Researcher: The target is a HicB-like antitoxin domain-containing protein from a Secundilactobacillus toxin-antitoxin system: MAQRLVYPAIFDPTVMINRVQITVPDVPGVKVMGTTNEQAAQKAAEAVGKELVKSNDELPVPSTPGELKTKPGQTVSFIVLDLDEYRK

The starting binder is a nanobody: EVQLVESGGGLVQAGGSLRLFCAASGFTVSDYMMAWLRQAPGKRREWVALIEPDGSTLYADSVKDRFTISRDNAKNTVSLQMNSLKPEDTAIYFCARDSLDEGVLWGQGTQVTVSS

Predicted structure:
């Protein structure tokens, strides 16, 4: 059965030129770097999925985007994933 | 400019139905992920439903099989059909637009109150 999840994530294009860093505050330890927002988002979804399958009885409650604090240049967007893709 | 306006909220009895509408201007709803979130008094705002550009939908477990998100591309609107309403569904409901390049944009919200 598919278990689709959504989490807000912070996109930071200011850490490294021609790169975007993504952190997911509700899933500590997830920090990825991509060459585009789309590539970075895919890496973030994978990192979230791999982290969460270690214990799927107590999934983190997603924050709302407005609760995340950002610095100038950063944005917040949703990361959507199917947790079942990472259980096999 | 870019704007989201929610409507359709109101007072309804438990077990009843209500349909919310989100009118978008300044962009085309089918180009973005569109979502509904809600915030009950004293609680954190929670994600409720979303619809992706390709038409795929996703629902929070608490509303699955009771709520349906849809969009009308001709009217450039997104709607949320809410059936079998419970007092726990009482909240301010927000329409949101999301994109990886621009982030999340919110409407001002519409109040839904479900009485027992």
């Amino acid at each position: 059965m598919a278990q689709r999840l959504v989490y807000p994530a912070i996109f930071d294009p200011t850490v490294m030129i021609n790169r975007v860093q993504i952190t997911v505050p509700d899933v500590p330890g997830v920090k990825v770097m991509g060459t585009t927002n789309e590539q970075a988002a895919q890496k973030a979804a994978e990192a979230v999925g791999k982290e969460l399958v270690k214990s799927n009885d107590e999934l983190p409650v997603p924050s709302t985007p407005g609760e995340l604090k950002t610095k100038p240049g950063q944005t917040v967007s949703f990361i959507v994933l199917d947790l079942d893709e990472y259980r096999k | 400019e870019v704007q989201l306006v929610e409507s359709g909220g109101g007072l309804v009895q438990a077990g009843g139905s209500l349909r919310l509408f989100c009118a978008a201007s300044g962009f085309t709803v089918s180009d973005y992920m569109m979502a509904w979130l809600r915030q009950a008094p004293g609680k954190r705002r929670e994600w409720v439903a979303l619809i992706e550009p390709d038409g795929s939908t996703l629902y929070a477990d608490s509303v699955k099989d009771r709520f349906t998100i849809s969009r009308d591309n001709a009217k450039n609107t997104v709607s949320l059909q809410m059936n079998s309403l419970k007092p726990e569904d009482t909240a301010i409901y927000f329409c949101a637009r999301d994109s990886l390049d621009e982030g999340v944009l919110w409407g001002q919200g519409t109040q839904v109150t479900v009485s027992s």

Where is the site?

Modeller: It spans the target's strand residues Arg4 to Val6, Phe11 and Val76 to Val80, the Pro62 to Thr64 loop, and helical residues Asn37, Glu38, Ala41 and Pro65 to Glu67. The starting nanobody has no reliable pose. Structures and binding changes here all come from prediction, not measurement. Numbering is sequential along each chain, and every replacement is in the binder.

Researcher: Do Asp98Tyr and Leu100Val, in CDR3, improve or worsen predicted binding?

Modeller: They worsen it. Neither this mutant nor the start docks convincingly, so no contacts explain the drop.

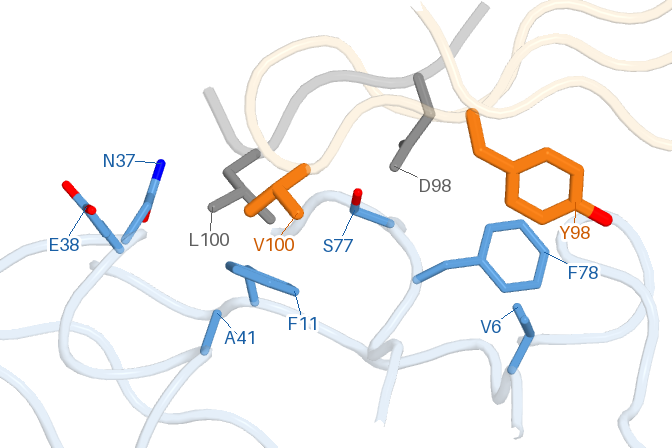
Asp98Tyr and Leu100Val near target Phe11, Asn37 and Phe78, with old side chains gray, new ones orange and target residues blue. The close-ups each come from a single predicted structure, whose polar contacts are dashed; the text counts only contacts that most of the models share.

Researcher: What's the predicted effect of Ser99Tyr with Val104Gln?

Modeller: Negative. CDR3 gains an aromatic ring and trades a hydrophobic side chain for an amide, but the pose stays uncertain.

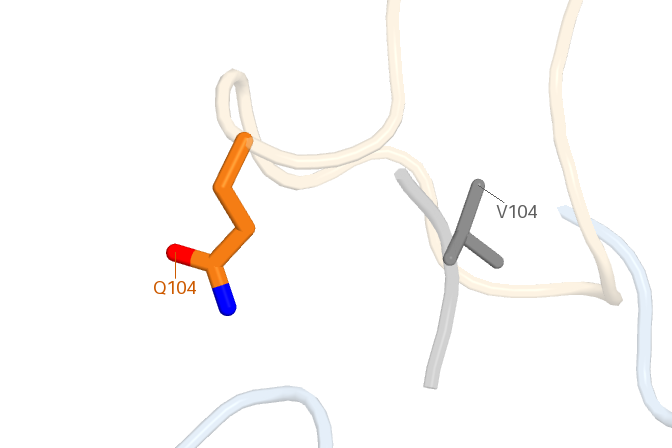
Val104Gln, with no target residue close enough to draw.

Researcher: True or false: Ser99Trp with Gly103Asp changes predicted binding very little.

Modeller: False; it deteriorates. Replacing glycine may restrict the loop, though there is no dependable pose to check that against.

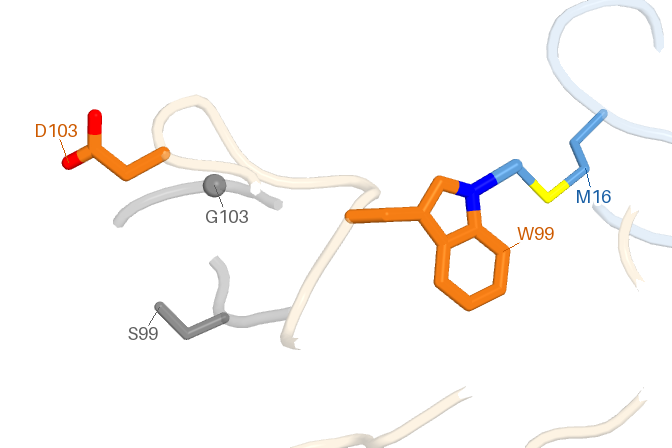
Ser99Trp and Gly103Asp with target Met16.

Researcher: Do Ser99Ile and Gly103Glu help or hurt?

Modeller: They hurt predicted binding. This is another bulky, hydrophobic residue at 99 paired with an acid at 103, and docking remains unresolved.

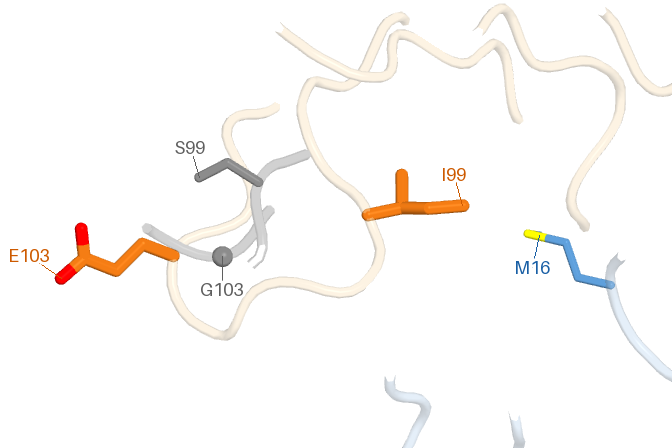
Ser99Ile and Gly103Glu with target Met16.

Researcher: What's the effect of Asp98Phe with Val104Ile?

Modeller: Negative, in the prediction. Making these two CDR3 positions more hydrophobic yields no trustworthy interface.

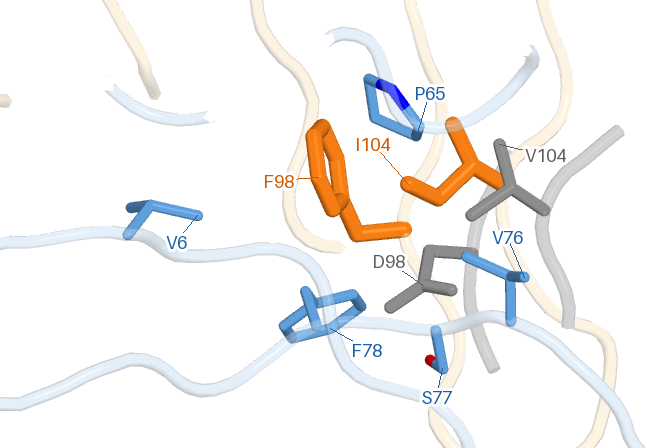
Asp98Phe and Val104Ile near target Pro65, Ser77 and Phe78.

Researcher: True or false: Asp98Ile with Leu100Gln makes little difference.

Modeller: False; predicted binding declines. With a nonpolar residue at 98 and a polar one at 100, the mutant is still unplaced, so the start remains the baseline.

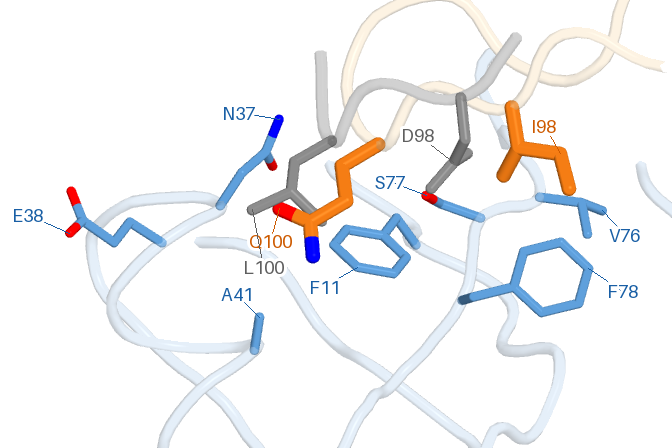
Asp98Ile and Leu100Gln near target Phe11, Asn37 and Phe78.

Researcher: Is predicted binding better or worse with Asp98Asn and Leu100Tyr?

Modeller: Better, and a defined pose appears. Binder Asn98 rests against target Phe78 and hydrogen-bonds to its backbone. Binder Tyr100 packs against target Phe11, Ala41 and Ser77, while its backbone hydrogen-bonds to target Asn37. An amide plausibly suits the exposed strand backbone, and a ring the neighbouring nonpolar patch. Both carry forward into the new baseline, with the credit shared.

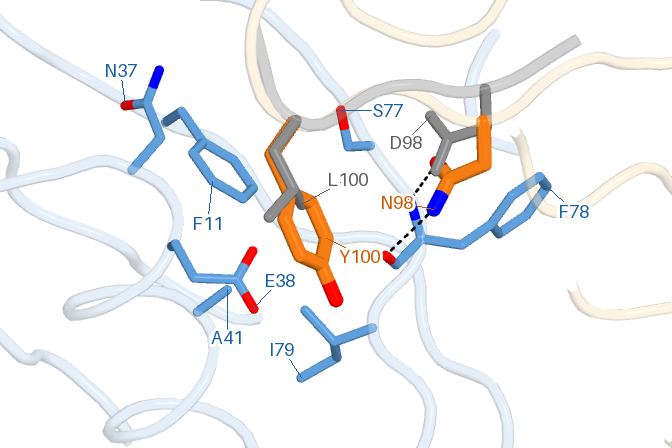
Asp98Asn and Leu100Tyr near target Phe11, Asn37, Ala41 and Phe78.

Researcher: What do Met33Ile in CDR1 and Thr57Trp in CDR2 do to predicted binding?

Modeller: Positive, and strongly so. Yet Ile33 covers target Phe78 and Val80 just as methionine does, and Trp57, like threonine, only grazes target Arg4. The gains lie in the binder's framework: Leu37 and Trp47 now pack against target Thr64, and Trp47 hydrogen-bonds to the backbone of target Ser63. Binder Tyr100 loses target Ser77. The nanobody may be seated better, though I can't say which replacement is responsible. This becomes the baseline.

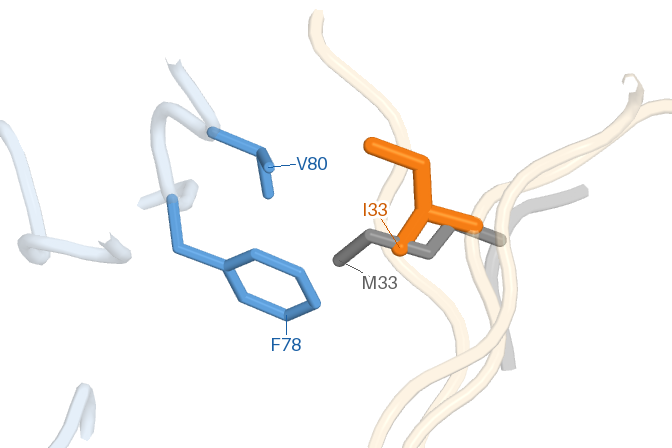
Met33Ile beside target Phe78 and Val80.

Researcher: True or false: Ala35Val in CDR1 with Ser56Asp in CDR2 hardly changes predicted binding.

Modeller: False; it deteriorates sharply. Val35 packs against target Phe78, which alanine only brushes, and Asp56 turns serine's hydrogen bond with target Arg4 into a salt bridge. Binder Tyr100 also regains target Ser77. However, binder Ile33, Leu37 and Trp47 lose target Phe78, Thr64 and Pro62, respectively. The larger valine may wedge the surfaces apart, so that local gains cost packing elsewhere.

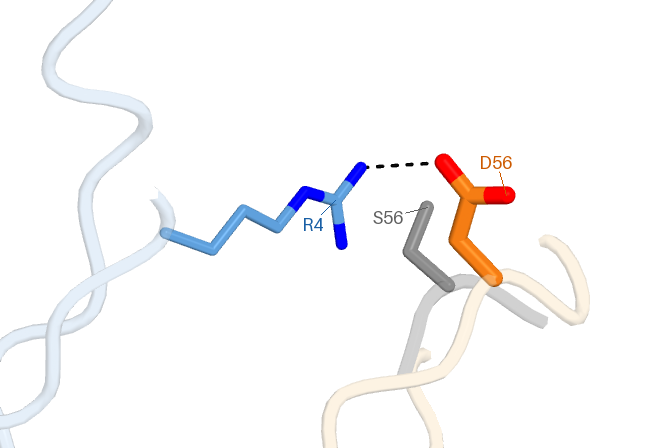
Ser56Asp beside target Arg4.

Researcher: Do Trp57Ile and Tyr100Glu improve or worsen things?

Modeller: They greatly worsen predicted binding, and the pose becomes unreliable. Trp57 makes little direct contact, but the baseline's Tyr100 lies against target Phe11, Ala41 and Ile79. A carboxylate probably suits that nonpolar surface poorly.

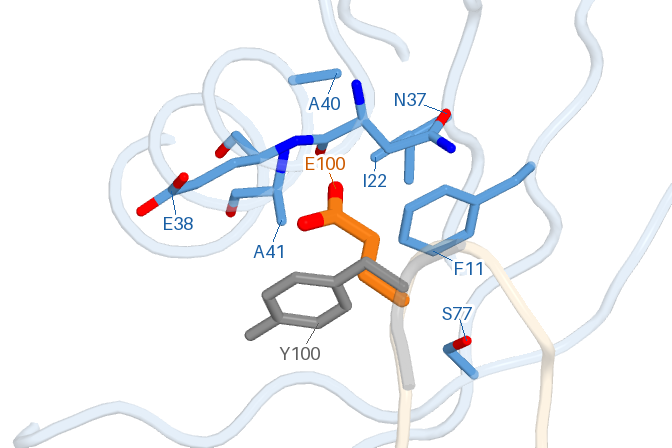
Tyr100Glu superposed near target Phe11, Asn37 and Ala41.

Researcher: What's the predicted effect of Asp54Asn with Ser56Glu, both in CDR2?

Modeller: Positive. Glu56 keeps serine's packing against target Arg4 and replaces its hydrogen bond with a salt bridge, while binder Tyr100 gains packing against target Asn37. Position 54 has no lasting contact either way. Glutamate's reach may allow charge pairing without disturbing the fit, but the aspartate mutant also carries Val35, so the two acids aren't cleanly compared. Both replacements join the baseline.

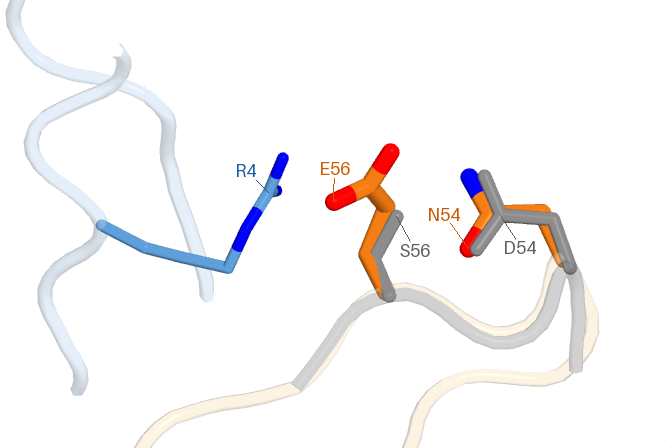
Asp54Asn and Ser56Glu with target Arg4.

Researcher: True or false: Leu50Arg in CDR2 with Gly103Met in CDR3 leaves binding about the same.

Modeller: False; predicted binding falls steeply and no firm pose survives. The baseline's Leu50 sits against target Val6 and Val80, whereas Gly103 just skims target Val76 and Ser77. Arginine would put a positive charge on a hydrophobic patch near target Arg4, a likely problem, though methionine could also distort CDR3.

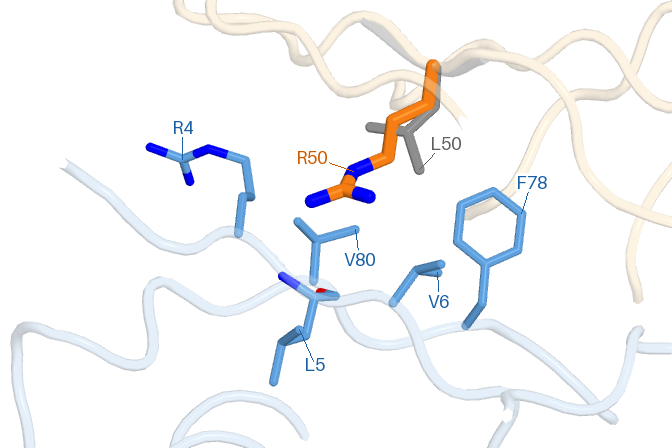
Leu50Arg superposed near target Arg4, Val6 and Val80.

Researcher: Do Ser99Ile and Tyr100Gln strengthen or weaken predicted binding?

Modeller: They weaken it greatly, leaving the docking uncertain. In the baseline, Ser99 hydrogen-bonds through its backbone to target Ser77, and Tyr100 covers target Phe11, Asn37 and Ala41. Glutamine lacks that broad ring, and branched isoleucine may shift the backbone.

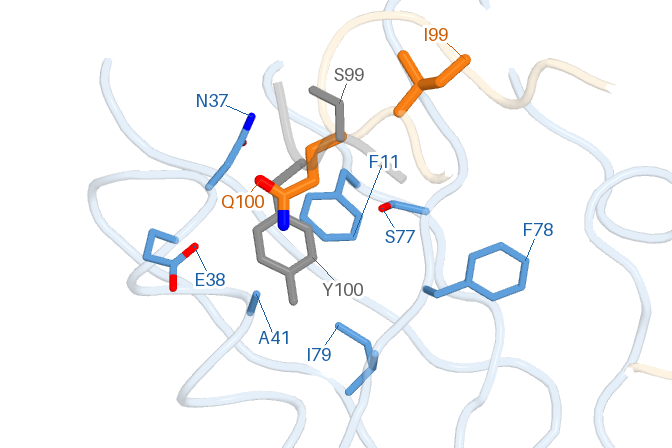
Ser99Ile and Tyr100Gln near target Phe11, Asn37 and Ser77.

Researcher: What's the predicted effect of Asn98Asp with Asp101Trp?

Modeller: Negative, by a wide margin. Asp98 keeps asparagine's contacts with target Phe78 and adds packing and a hydrogen bond with target Ser77. Trp101 leans on target Glu38 but gives up aspartate's hydrogen bond to target Asn37. Farther away, binder Ile33 loses target Val80, and binder Trp47 loses target Thr64 and Pro65. Changing CDR3 seems to unsettle the wider interface.

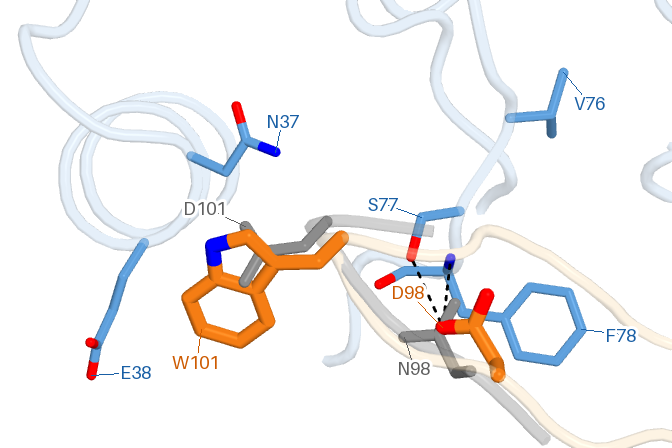
Asn98Asp and Asp101Trp near target Asn37, Glu38, Ser77 and Phe78.

Researcher: True or false: Glu56Ser with Asn98Leu has little predicted effect.

Modeller: False; it deteriorates badly, with no credible pose. Serine cannot form the salt bridge to target Arg4, and leucine's side chain cannot hydrogen-bond to the backbone of target Phe78. Earlier baselines dock with Ser56, so I suspect Leu98 more.

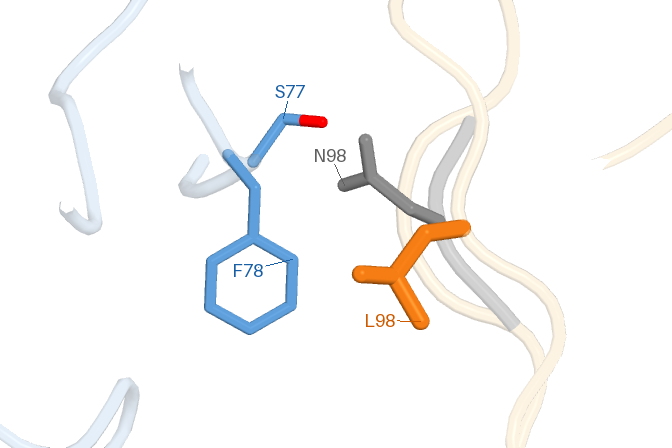
Asn98Leu beside target Ser77 and Phe78.

Researcher: Do Ile33Met and Tyr100Gly improve or worsen predicted binding?

Modeller: They worsen it substantially, and the placement becomes doubtful. Methionine, like isoleucine, can cover target Phe78 and Val80, as an earlier baseline shows. Glycine is the likelier cause, since it removes the ring from target Phe11 and Ala41 and may loosen the loop.

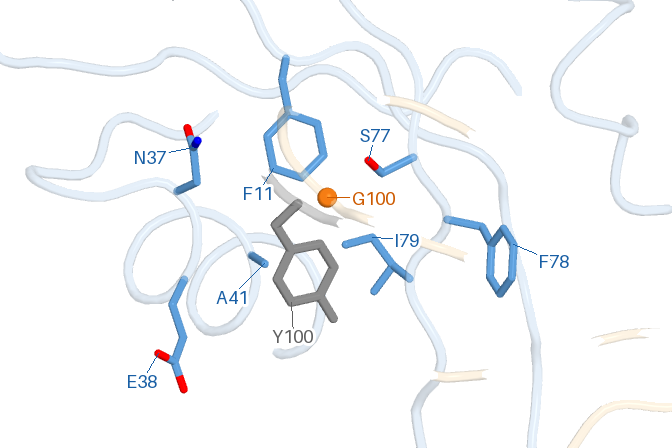
Tyr100Gly superposed near target Phe11, Asn37 and Ala41.

Researcher: What's the effect of Glu52Lys with Trp57Thr, in CDR2?

Modeller: Strongly negative, in the prediction. Glu52 forms a salt bridge with target Arg4 and packs against target Val80, while neither Lys52 nor Thr57 holds a steady contact. Binder Ile33 loses target Phe78 and Val80, binder Leu37 shifts from target Thr64 to Phe78, and binder Arg45 meets Thr64 instead. Repulsion between the lysine and target Arg4 could drive this slippage, although removing Trp57 may contribute.

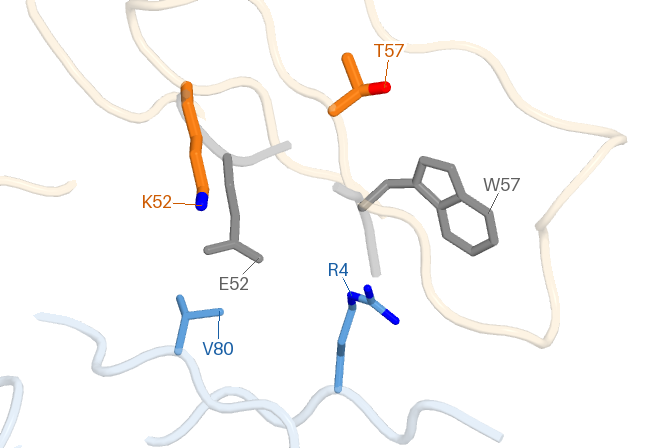
Glu52Lys and Trp57Thr with target Arg4 and Val80.

Researcher: True or false: Asn98His with Tyr100Met barely alters predicted binding.

Modeller: False; it drops heavily, and the pose is no longer secure. Histidine may not reproduce asparagine's hydrogen-bond geometry at target Phe78, and flexible methionine lacks tyrosine's flat face for target Phe11 and Ala41.

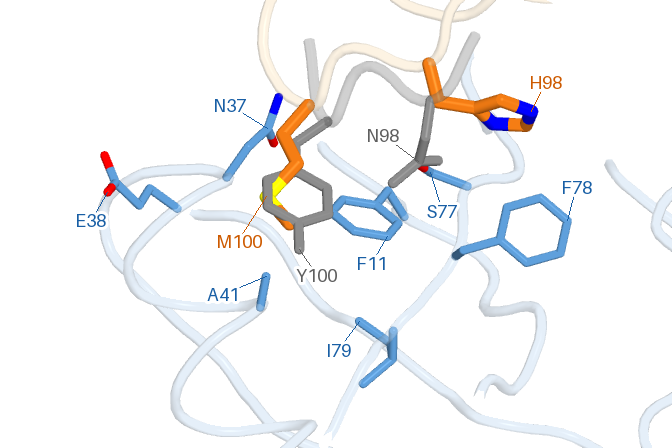
Asn98His and Tyr100Met near target Phe11, Ala41 and Phe78.

Researcher: Which design is best overall?

Modeller: The one carrying Met33Ile, Asp54Asn, Ser56Glu, Thr57Trp, Asp98Asn and Leu100Tyr. It has a confidently modelled interface and far better predicted binding than the start: EVQLVESGGGLVQAGGSLRLFCAASGFTVSDYIMAWLRQAPGKRREWVALIEPNGEWLYADSVKDRFTISRDNAKNTVSLQMNSLKPEDTAIYFCARNSYDEGVLWGQGTQVTVSS

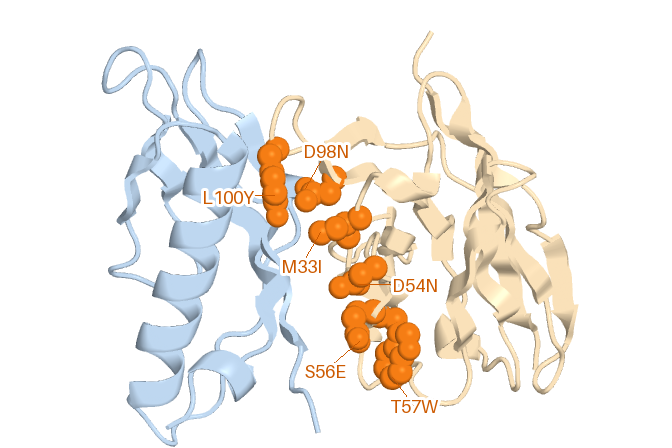
The final complex, with the target pale blue, the binder pale orange and side chains that differ from the start as orange spheres.

Researcher: What does this target want from a binder?

Modeller: The predictions favor hydrophobic cover for target Val6, Phe78 and Val80, supplied by binder Ile33, Trp47 and Leu50, and acids at binder 52 and 56 flanking target Arg4. In CDR3, they favor a small amide at 98 for the backbone of target Phe78, an aromatic ring at 100 for target Phe11 and Ala41, and hydrogen bonds from Ser99 to target Ser77 and from Asp101 to target Asn37. Binder Val104 adds a backbone bond to target Val76.

The framework contributes too: binder Leu37, Trp47 and Trp106 pack along target Pro62 to Pro65, and binder Arg44 pairs with target Glu67. Binder Trp57 belongs to a favored pair, but its contacts don't reveal why.

Because the replacements come in pairs, individual roles remain inferences. The predictions argue against positive charge at binder 50 or 52, losing the ring at 100, bulky residues at 98 or 99, and any new contact that comes at the expense of packing around target Thr64, Phe78 and Val80.